Scientist: The target is an archaeal addiction module toxin of the RelE/StbE family. The site combines strand residues near its N terminus with neighbouring helices, and the binder is a nanobody.

Target sequence: MSFDIVLTAESEKFIKKCDKQIRNRIIKSLRKLEKEPESGKPLTSILTGLWSLRIGGYRAIYQIKNSELIVVVIKIGHRKNVY

Starting nanobody: EVQLQASGGGLVQAGGSLRLSCAASGRSVDRLVVAWFRQAPGKEREFVTAIDGWTGSTSYTDSVKGRFTISRDNAKNTVYLEMNSLKPEDTAVYYCATSRRTTISPSPTASKYDYWGQGTQVTVSS

The two are predicted to dock like this:
Amino acid sequence: MSFDIVLTAESEKFIKKCDKQIRNRIIKSLRKLEKEPESGKPLTSILTGLWSLRIGGYRAIYQIKNSELIVVVIKIGHRKNVY
Amino acid sequence: EVQLQASGGGLVQAGGSLRLSCAASGRSVDRLVVAWFRQAPGKEREFVTAIDGWTGSTSYTDSVKGRFTISRDNAKNTVYLEMNSLKPEDTAVYYCATSRRTTISPSPTASKYDYWGQGTQVTVSS
């Protein structure tokens, strides 16, 4: 069973600004969530229900929507600043 | 909104080649997943191939691997399907499709696609 990876406008905007090499790395890493959506780190407290995926110097915050079989990538940023 | 227009179909003998075009408007193909599906008479619509516009990554159904090539031309905002070594079993109406949401996943599942072009008929005679 495979999930589709969907980008928010904020995530799309971030990826568009990346150079090609970084963009391809981010997309390749995000696509691993298609078969393993729970391979990231589940977040706690007020962020309960969200997940974090580390991508080198970057981090993606995402939500798994099991009923729709999608992963929504809410935000992508540099690891130190993404929250 | 995205509008898609598939073209380039026709009648060809077995072993021949055709190139289909899927012209997009409204959004750039370099930010779309575009898929080709086909439907033969009396059969369900079947996945053929898809391209992720962001990276150019492709996927193909097994029966067309090595014979069909999907590609894109960002300047013309068009996705192509180059079909070689055609067989009578490739006879179908071919459709291109994309999703309303911004996705990076080339899905083989027809229900994941919201915008569909008109089909173009490909007929392969023996």
């Amino acid at each position: 069973m495979s999930f589709d990876i969907v980008l928010t406008a904020e995530s799309e905007k971030f990826i568009k600004k990346c150079d090609k090499q970084i963009r391809n790395r981010i997309i390749k890493s995000l696509r691993k969530l298609e078969k393993e959506p729970e391979s990231g780190k589940p977040l706690t407290s007020i962020l309960t229900g969200l997940w974090s995926l580390r991508i080198g110097g970057y981090r993606a915050i995402y939500q798994i929507k099991n009923s729709e079989l999608i992963v929504v990538v809410i935000k992508i940023g540099h690891r130190k600043n993404v929250y | 909104e995205v509008q898609l227009q598939a073209s380039g179909g026709g009648l060809v003998q077995a072993g021949g080649s055709l190139r289909l075009s899927c012209a997009a408007s409204g959004r750039s193909v370099d930010r779309l997943v575009v898929a080709w599906f086909r439907q033969a008479p009396g059969k369900e619509r079947e996945f053929v191939t898809a391209i992720d516009g962001w990276t150019g990554s492709t996927s193909y159904t097994d029966s067309v691997k090595g014979r069909f090539t999907i590609s894109r031309d960002n300047a013309k905002n068009t996705v192509y399907l180059e079909m070689n070594s055609l067989k009578p079993e490739d006879t179908a109406v071919y459709y291109c499709a994309t999703s309303r949401r911004t996705t990076i996943s080339p899905s083989p599942t027809a229900s994941k696609y919201d915008y569909w072009g008109q089909g173009t008929q490909v007929t392969v005679s023996s």

Colleague: Every structure and binding outcome here is a prediction from modelled complexes, with nothing measured. Numbering runs sequentially along each chain, without an antibody scheme. Each substitution is made in the best design so far, the incumbent, and compared with it.

Scientist: In the binder's CDR3 loop, Thr102 touches target Leu7 and Glu12, pairing backbones with the first and hydrogen bonding to the second. Evaluate leucine in place of Thr102: better, worse or equivalent?

Colleague: A far worse binder, by prediction. Leucine keeps the backbone pairing but loses the Glu12 hydrogen bond, while binder Thr103 and Ser105 lose their bonds to target Ile5. That wider loosening may explain the cost in this setting.

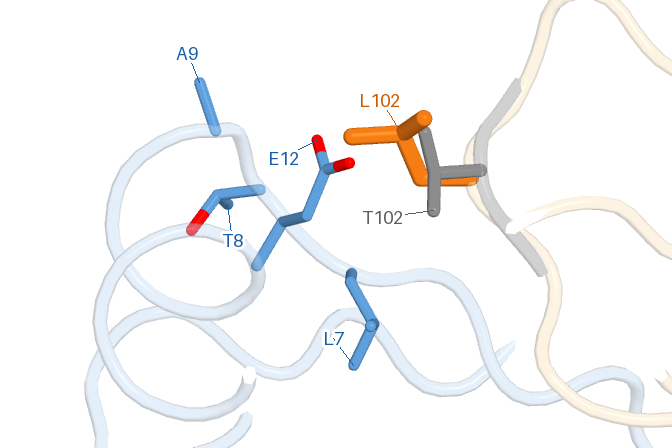
Leucine (orange) in place of Thr102 (gray), with target Leu7, Thr8, Ala9 and Glu12 in blue. Throughout, dashed lines are the polar contacts of just the one model drawn; the discussion ignores those that don't recur across predictions.

Scientist: Binder Ser105 lies against target Asp4 and hydrogen bonds to Glu34 and the Ile5 backbone. Is threonine in its place likely to hurt the interaction?

Colleague: No, it is predicted to help, and this design becomes the incumbent. Threonine keeps those contacts and also rests against Glu34. Its extra methyl group probably improves the fit while the hydroxyl goes on bonding.

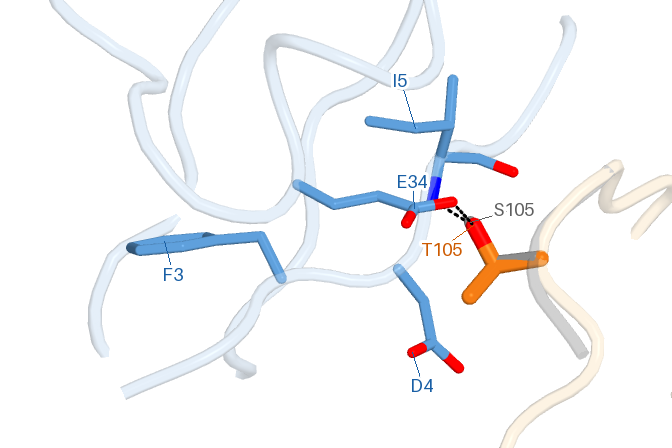
Threonine in place of Ser105, with target Phe3, Asp4, Ile5 and Glu34.

Scientist: Ser107 in CDR3 only grazes target Asp4. Would you expect threonine in its place to destabilise the complex?

Colleague: No, predicted stability stays about the same, so serine remains. Threonine makes fuller contact with Asp4, which apparently adds little.

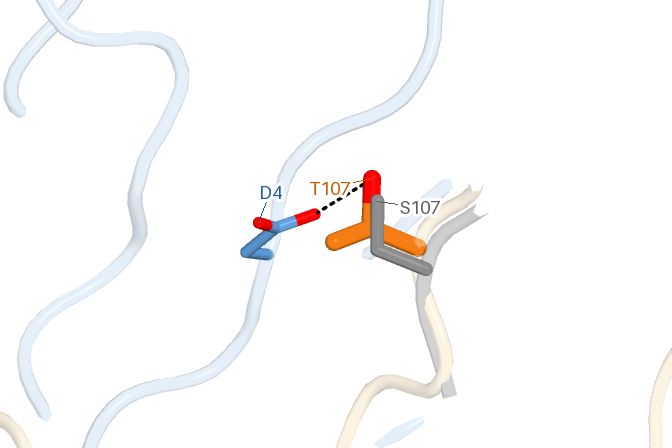
Threonine in place of Ser107, beside target Asp4.

Scientist: Ile104 in CDR3 pairs backbones with target Ile5 and nestles among Ile5, Leu7, Ile27, Leu30 and Arg31. Does binding rise with methionine in its place?

Colleague: No, predicted binding falls sharply. Those contacts give way to a backbone hydrogen bond with target Arg31, the nanobody shifts, and its Thr102 loses the pairing with Leu7. A longer, unbranched side chain seems unable to anchor the loop in this hydrophobic patch.

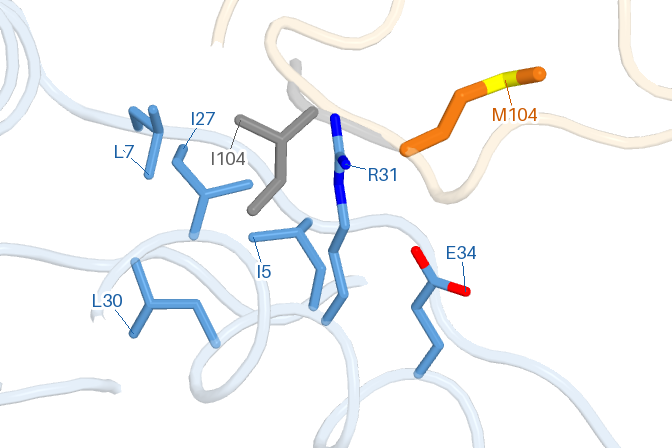
Methionine in place of Ile104, with target Ile5, Leu7, Ile27, Leu30 and Arg31.

Scientist: Arg101 in CDR3 touches target Val6 and forms a salt bridge with Glu68. What happens to affinity with tryptophan in its place?

Colleague: Computed affinity falls. Tryptophan still meets Val6 but has no charge to offer Glu68, and the missing salt bridge is the likely cost.

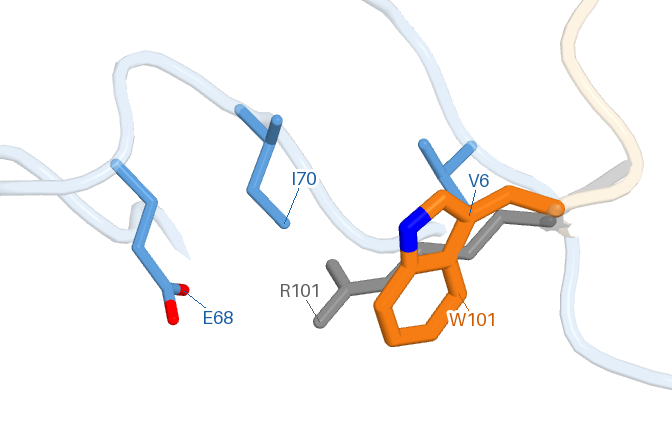
Tryptophan in place of Arg101, with target Val6, Glu68 and Ile70.

Scientist: Judge proline in place of Thr102, the binder residue bonded to target Leu7 and Glu12. Does binding drop?

Colleague: Yes, it drops in the prediction. The backbone bond to Leu7 survives, presumably through proline's carbonyl, as does contact with Glu12. The Leu7 packing and Glu12 hydrogen bond both go, which together may account for the decline.

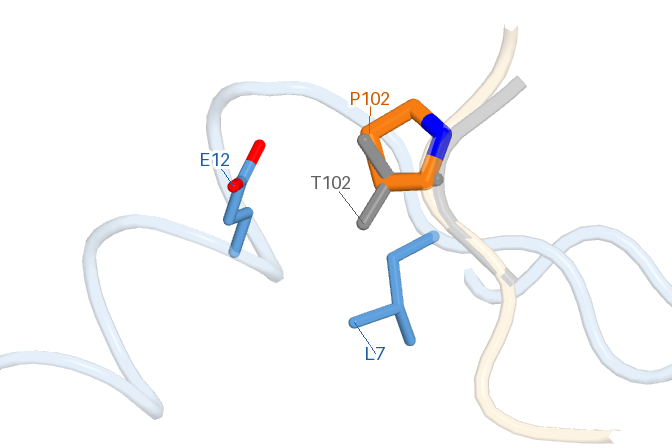
Proline in place of Thr102, with target Leu7 and Glu12.

Scientist: The incumbent's Thr105 touches target Asp4 and Glu34, hydrogen bonding to Glu34 and the Ile5 backbone. Is the binder better, worse or equivalent with histidine in its place?

Colleague: Far worse, as modelled. Histidine only brushes target Arg31 and Glu34. Binder Thr103 and Ile104 lose their bonds to Ile5, and Arg101 loses its salt bridge. The ring is probably too bulky to let the loop lie along the target strand.

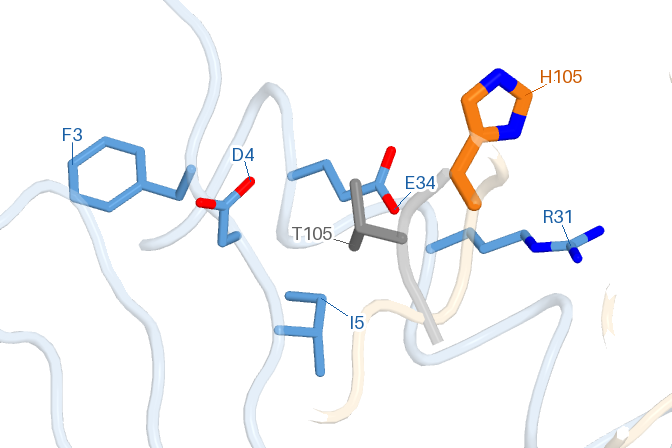
Histidine in place of Thr105, with target Asp4, Ile5, Arg31 and Glu34.

Scientist: Is leucine in place of Ile104, which fills the target's hydrophobic patch around Leu7, Ile27 and Leu30, likely to hurt?

Colleague: Yes, it is predicted to hurt. Leucine reaches the same residues and keeps the Ile5 backbone bond, so its own contacts don't explain why. Binder Pro106 no longer rests on target Arg31, nor binder Lys112 on Asp4, hinting that the different branching nudges the loop.

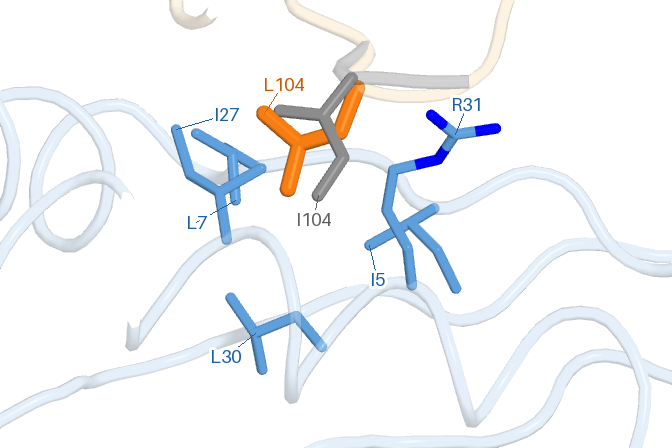
Leucine in place of Ile104, with target Ile5, Leu7, Ile27, Leu30 and Arg31.

Scientist: Asp52, in the binder's CDR2, makes only glancing contact with target Ile27. Would tyrosine in its place destabilise the complex?

Colleague: Yes, the modelled complex is greatly destabilised. Tyrosine finds no lasting contact with the target, and the contacts leave so large a loss unexplained.

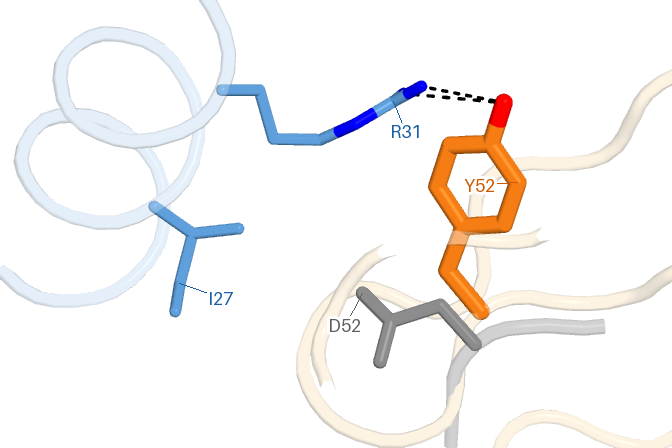
Tyrosine in place of Asp52, with target Ile27 and Arg31.

Scientist: Take phenylalanine in place of Thr102, which sits against target Leu7 and Glu12. Determine whether binding rises.

Colleague: No, predicted binding falls. Phenylalanine keeps the backbone pairing, touches both residues and reaches target Ala9, but cannot hydrogen bond to Glu12. The added surface apparently fails to compensate for putting a large nonpolar ring beside that acid.

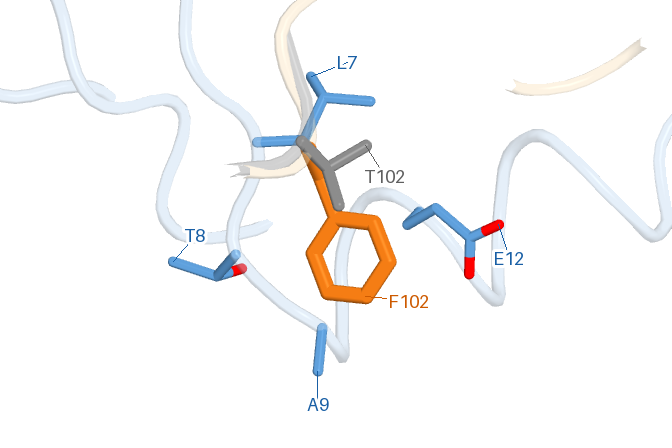
Phenylalanine in place of Thr102, with target Leu7, Thr8, Ala9 and Glu12.

Scientist: What happens to affinity with tyrosine in place of Ser107, which scarcely reaches target Asp4?

Colleague: Expected affinity falls steeply. Tyrosine lies against Asp4, and binder Asp52 and Ile104 gain bonds to target Arg31. However, binder Trp54 parts from target Lys16, Arg101 from Glu68, and Thr103 from Ile5. Making room for the ring probably disturbs the wider interface.

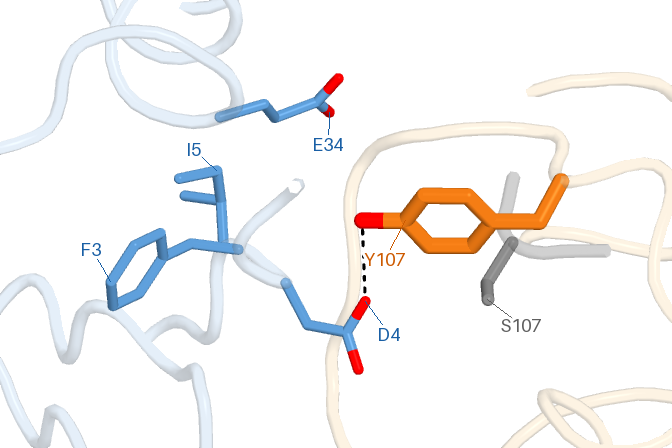
Tyrosine in place of Ser107, with target Phe3, Asp4, Ile5 and Glu34.

Scientist: Trp54 in CDR2 spreads across target Leu7, Glu12, Ile15, Lys16, Arg23 and Ile27. Judge phenylalanine in its place: does binding drop?

Colleague: Yes, computed binding drops. Phenylalanine covers most of that surface but misses Arg23, and a new salt bridge from binder Asp30 to target Lys16 doesn't make up the difference. The broader indole likely spans these helices better.

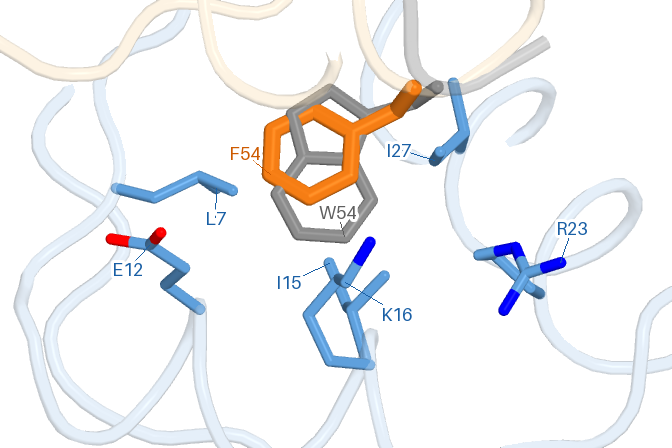
Phenylalanine in place of Trp54, with target Leu7, Glu12, Ile15, Lys16, Arg23 and Ile27.

Scientist: Evaluate arginine in place of Thr105, which hydrogen bonds to target Glu34 and the Ile5 backbone.

Colleague: The prediction is a far worse binder. Arginine forms a salt bridge with Glu34 but brings its positive charge close to target Arg31. Despite some new bonds elsewhere, binder positions 103, 104 and 105 all lose their hydrogen bonds to Ile5. As with histidine, bulk probably pries the loop away, perhaps aided here by repulsion.

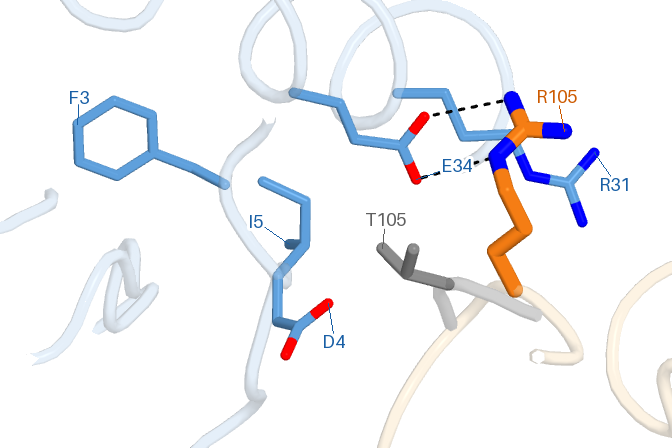
Arginine in place of Thr105, with target Asp4, Ile5, Arg31 and Glu34.

Scientist: Binder Ser107 just skims target Asp4. Is leucine in its place likely to hurt the interaction?

Colleague: Yes, the predicted harm is large. Leucine contacts Asp4 and binder Thr103 gains a hydrogen bond to it, but the salt bridges from binder Lys112 to Asp4 and Arg101 to Glu68 disappear. A bulky nonpolar group may crowd the lysine away from its partner.

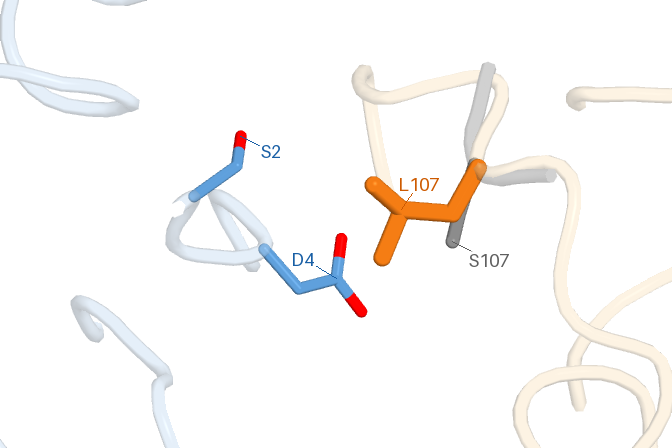
Leucine in place of Ser107, with target Ser2 and Asp4.

Scientist: Lys112 in CDR3 lies against target Asp4, forms that salt bridge and hydrogen bonds to the Leu69 backbone. Would you expect arginine in its place to destabilise the complex?

Colleague: No, the complex is predicted to be stabilised, and this becomes the incumbent. Arginine retains those contacts and adds a hydrogen bond to the backbone of target Glu68. Its broad guanidinium group probably serves the acid and the backbone carbonyls together better than lysine's amine can.

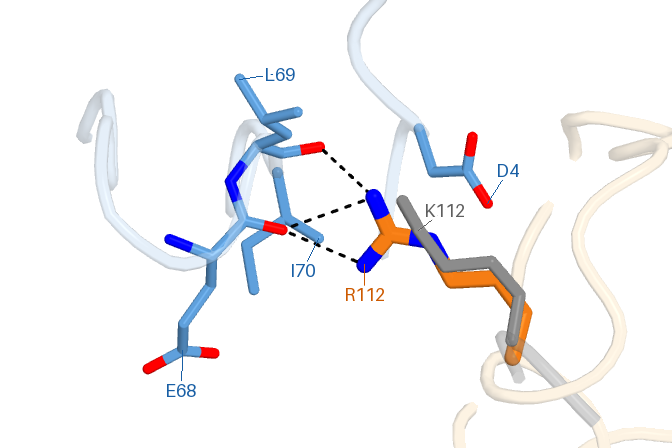
Arginine in place of Lys112, with target Asp4, Glu68, Leu69 and Ile70.

Scientist: With Thr105 and Arg112 in the binder, Thr102 still bonds to target Leu7 and Glu12. Does binding rise with leucine in place of Thr102 here?

Colleague: No, predicted binding stays about flat, and threonine is kept. Leucine again holds the backbone pairing and gives up the Glu12 hydrogen bond, but now the neighbouring bonds to target Ile5 survive. The Glu12 bond thus seems dispensable when the loop is better secured, though neither Thr105 nor Arg112 can be credited alone.

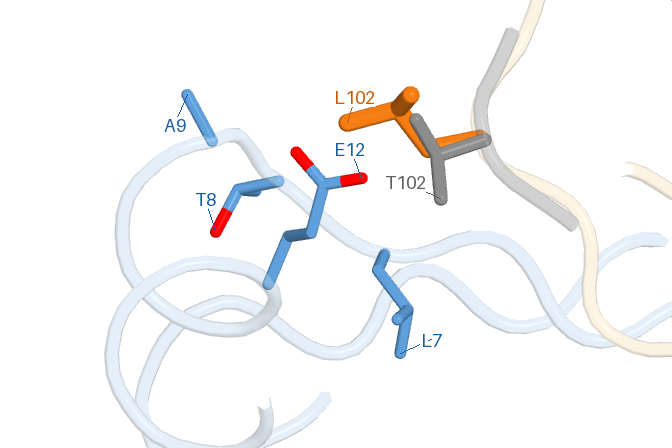
Leucine in place of Thr102, with target Leu7, Thr8, Ala9 and Glu12.

Scientist: Binder Trp54 now covers target Glu12, Ile15, Lys16, Arg23 and Ile27. What happens to affinity with leucine in its place?

Colleague: Modelled affinity falls a long way. Leucine makes only faint contact with target Leu7 and Arg23, and binder Ser57 loses its hydrogen bond to target Arg31. Leucine is probably too small for this surface.

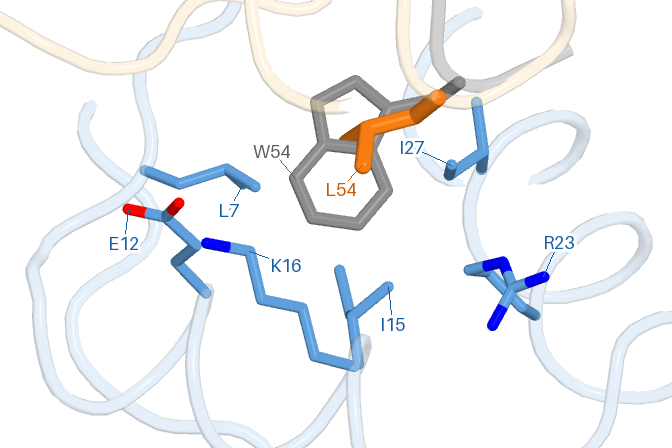
Leucine in place of Trp54, with target Leu7, Glu12, Ile15, Lys16, Arg23 and Ile27.

Scientist: Which design is best overall?

Colleague: The one with threonine in place of Ser105 and arginine in place of Lys112. It is predicted to bind better than the starting nanobody, and its interface is modelled with confidence.

Its sequence: EVQLQASGGGLVQAGGSLRLSCAASGRSVDRLVVAWFRQAPGKEREFVTAIDGWTGSTSYTDSVKGRFTISRDNAKNTVYLEMNSLKPEDTAVYYCATSRRTTITPSPTASRYDYWGQGTQVTVSS

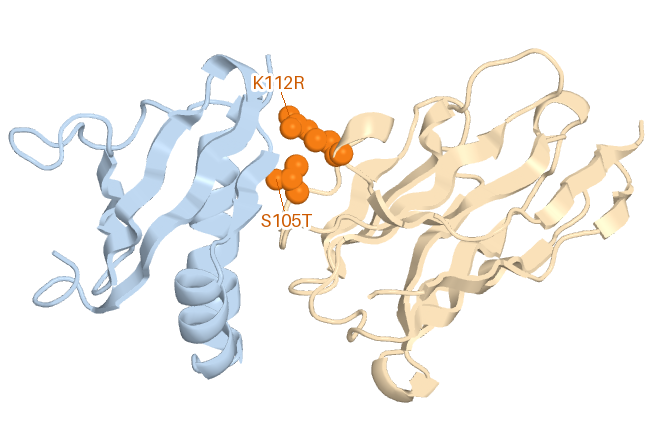
The whole final complex, with the target pale blue, the binder pale orange, and binder Thr105 and Arg112 as orange spheres.

Scientist: So what does this target want from a binder?

Colleague: The predictions favour a CDR3 lying along the target strand, with binder positions 102 and 104 pairing backbones with Leu7 and Ile5. They also favour two hydrophobic anchors of particular shape: isoleucine at 104, where even leucine falls short, and tryptophan at 54 across the helices.

Around these, they favour polar partners for the target's acids. Binder position 105 does best with threonine, small and able to bond to Glu34 and the Ile5 backbone. Arginine at 101 meets Glu68, and arginine at 112 links Asp4 with the backbone of Glu68 and Leu69. Nothing tried beats threonine at 102, although leucine matches it in the improved binder.

The changes they disfavour in the binder are bulk at 105 or 107, smaller side chains at 54, methionine or leucine at 104, tryptophan at 101, proline or phenylalanine at 102, and tyrosine at 52. Both predicted gains come from conservative substitutions that add a contact while preserving those already there.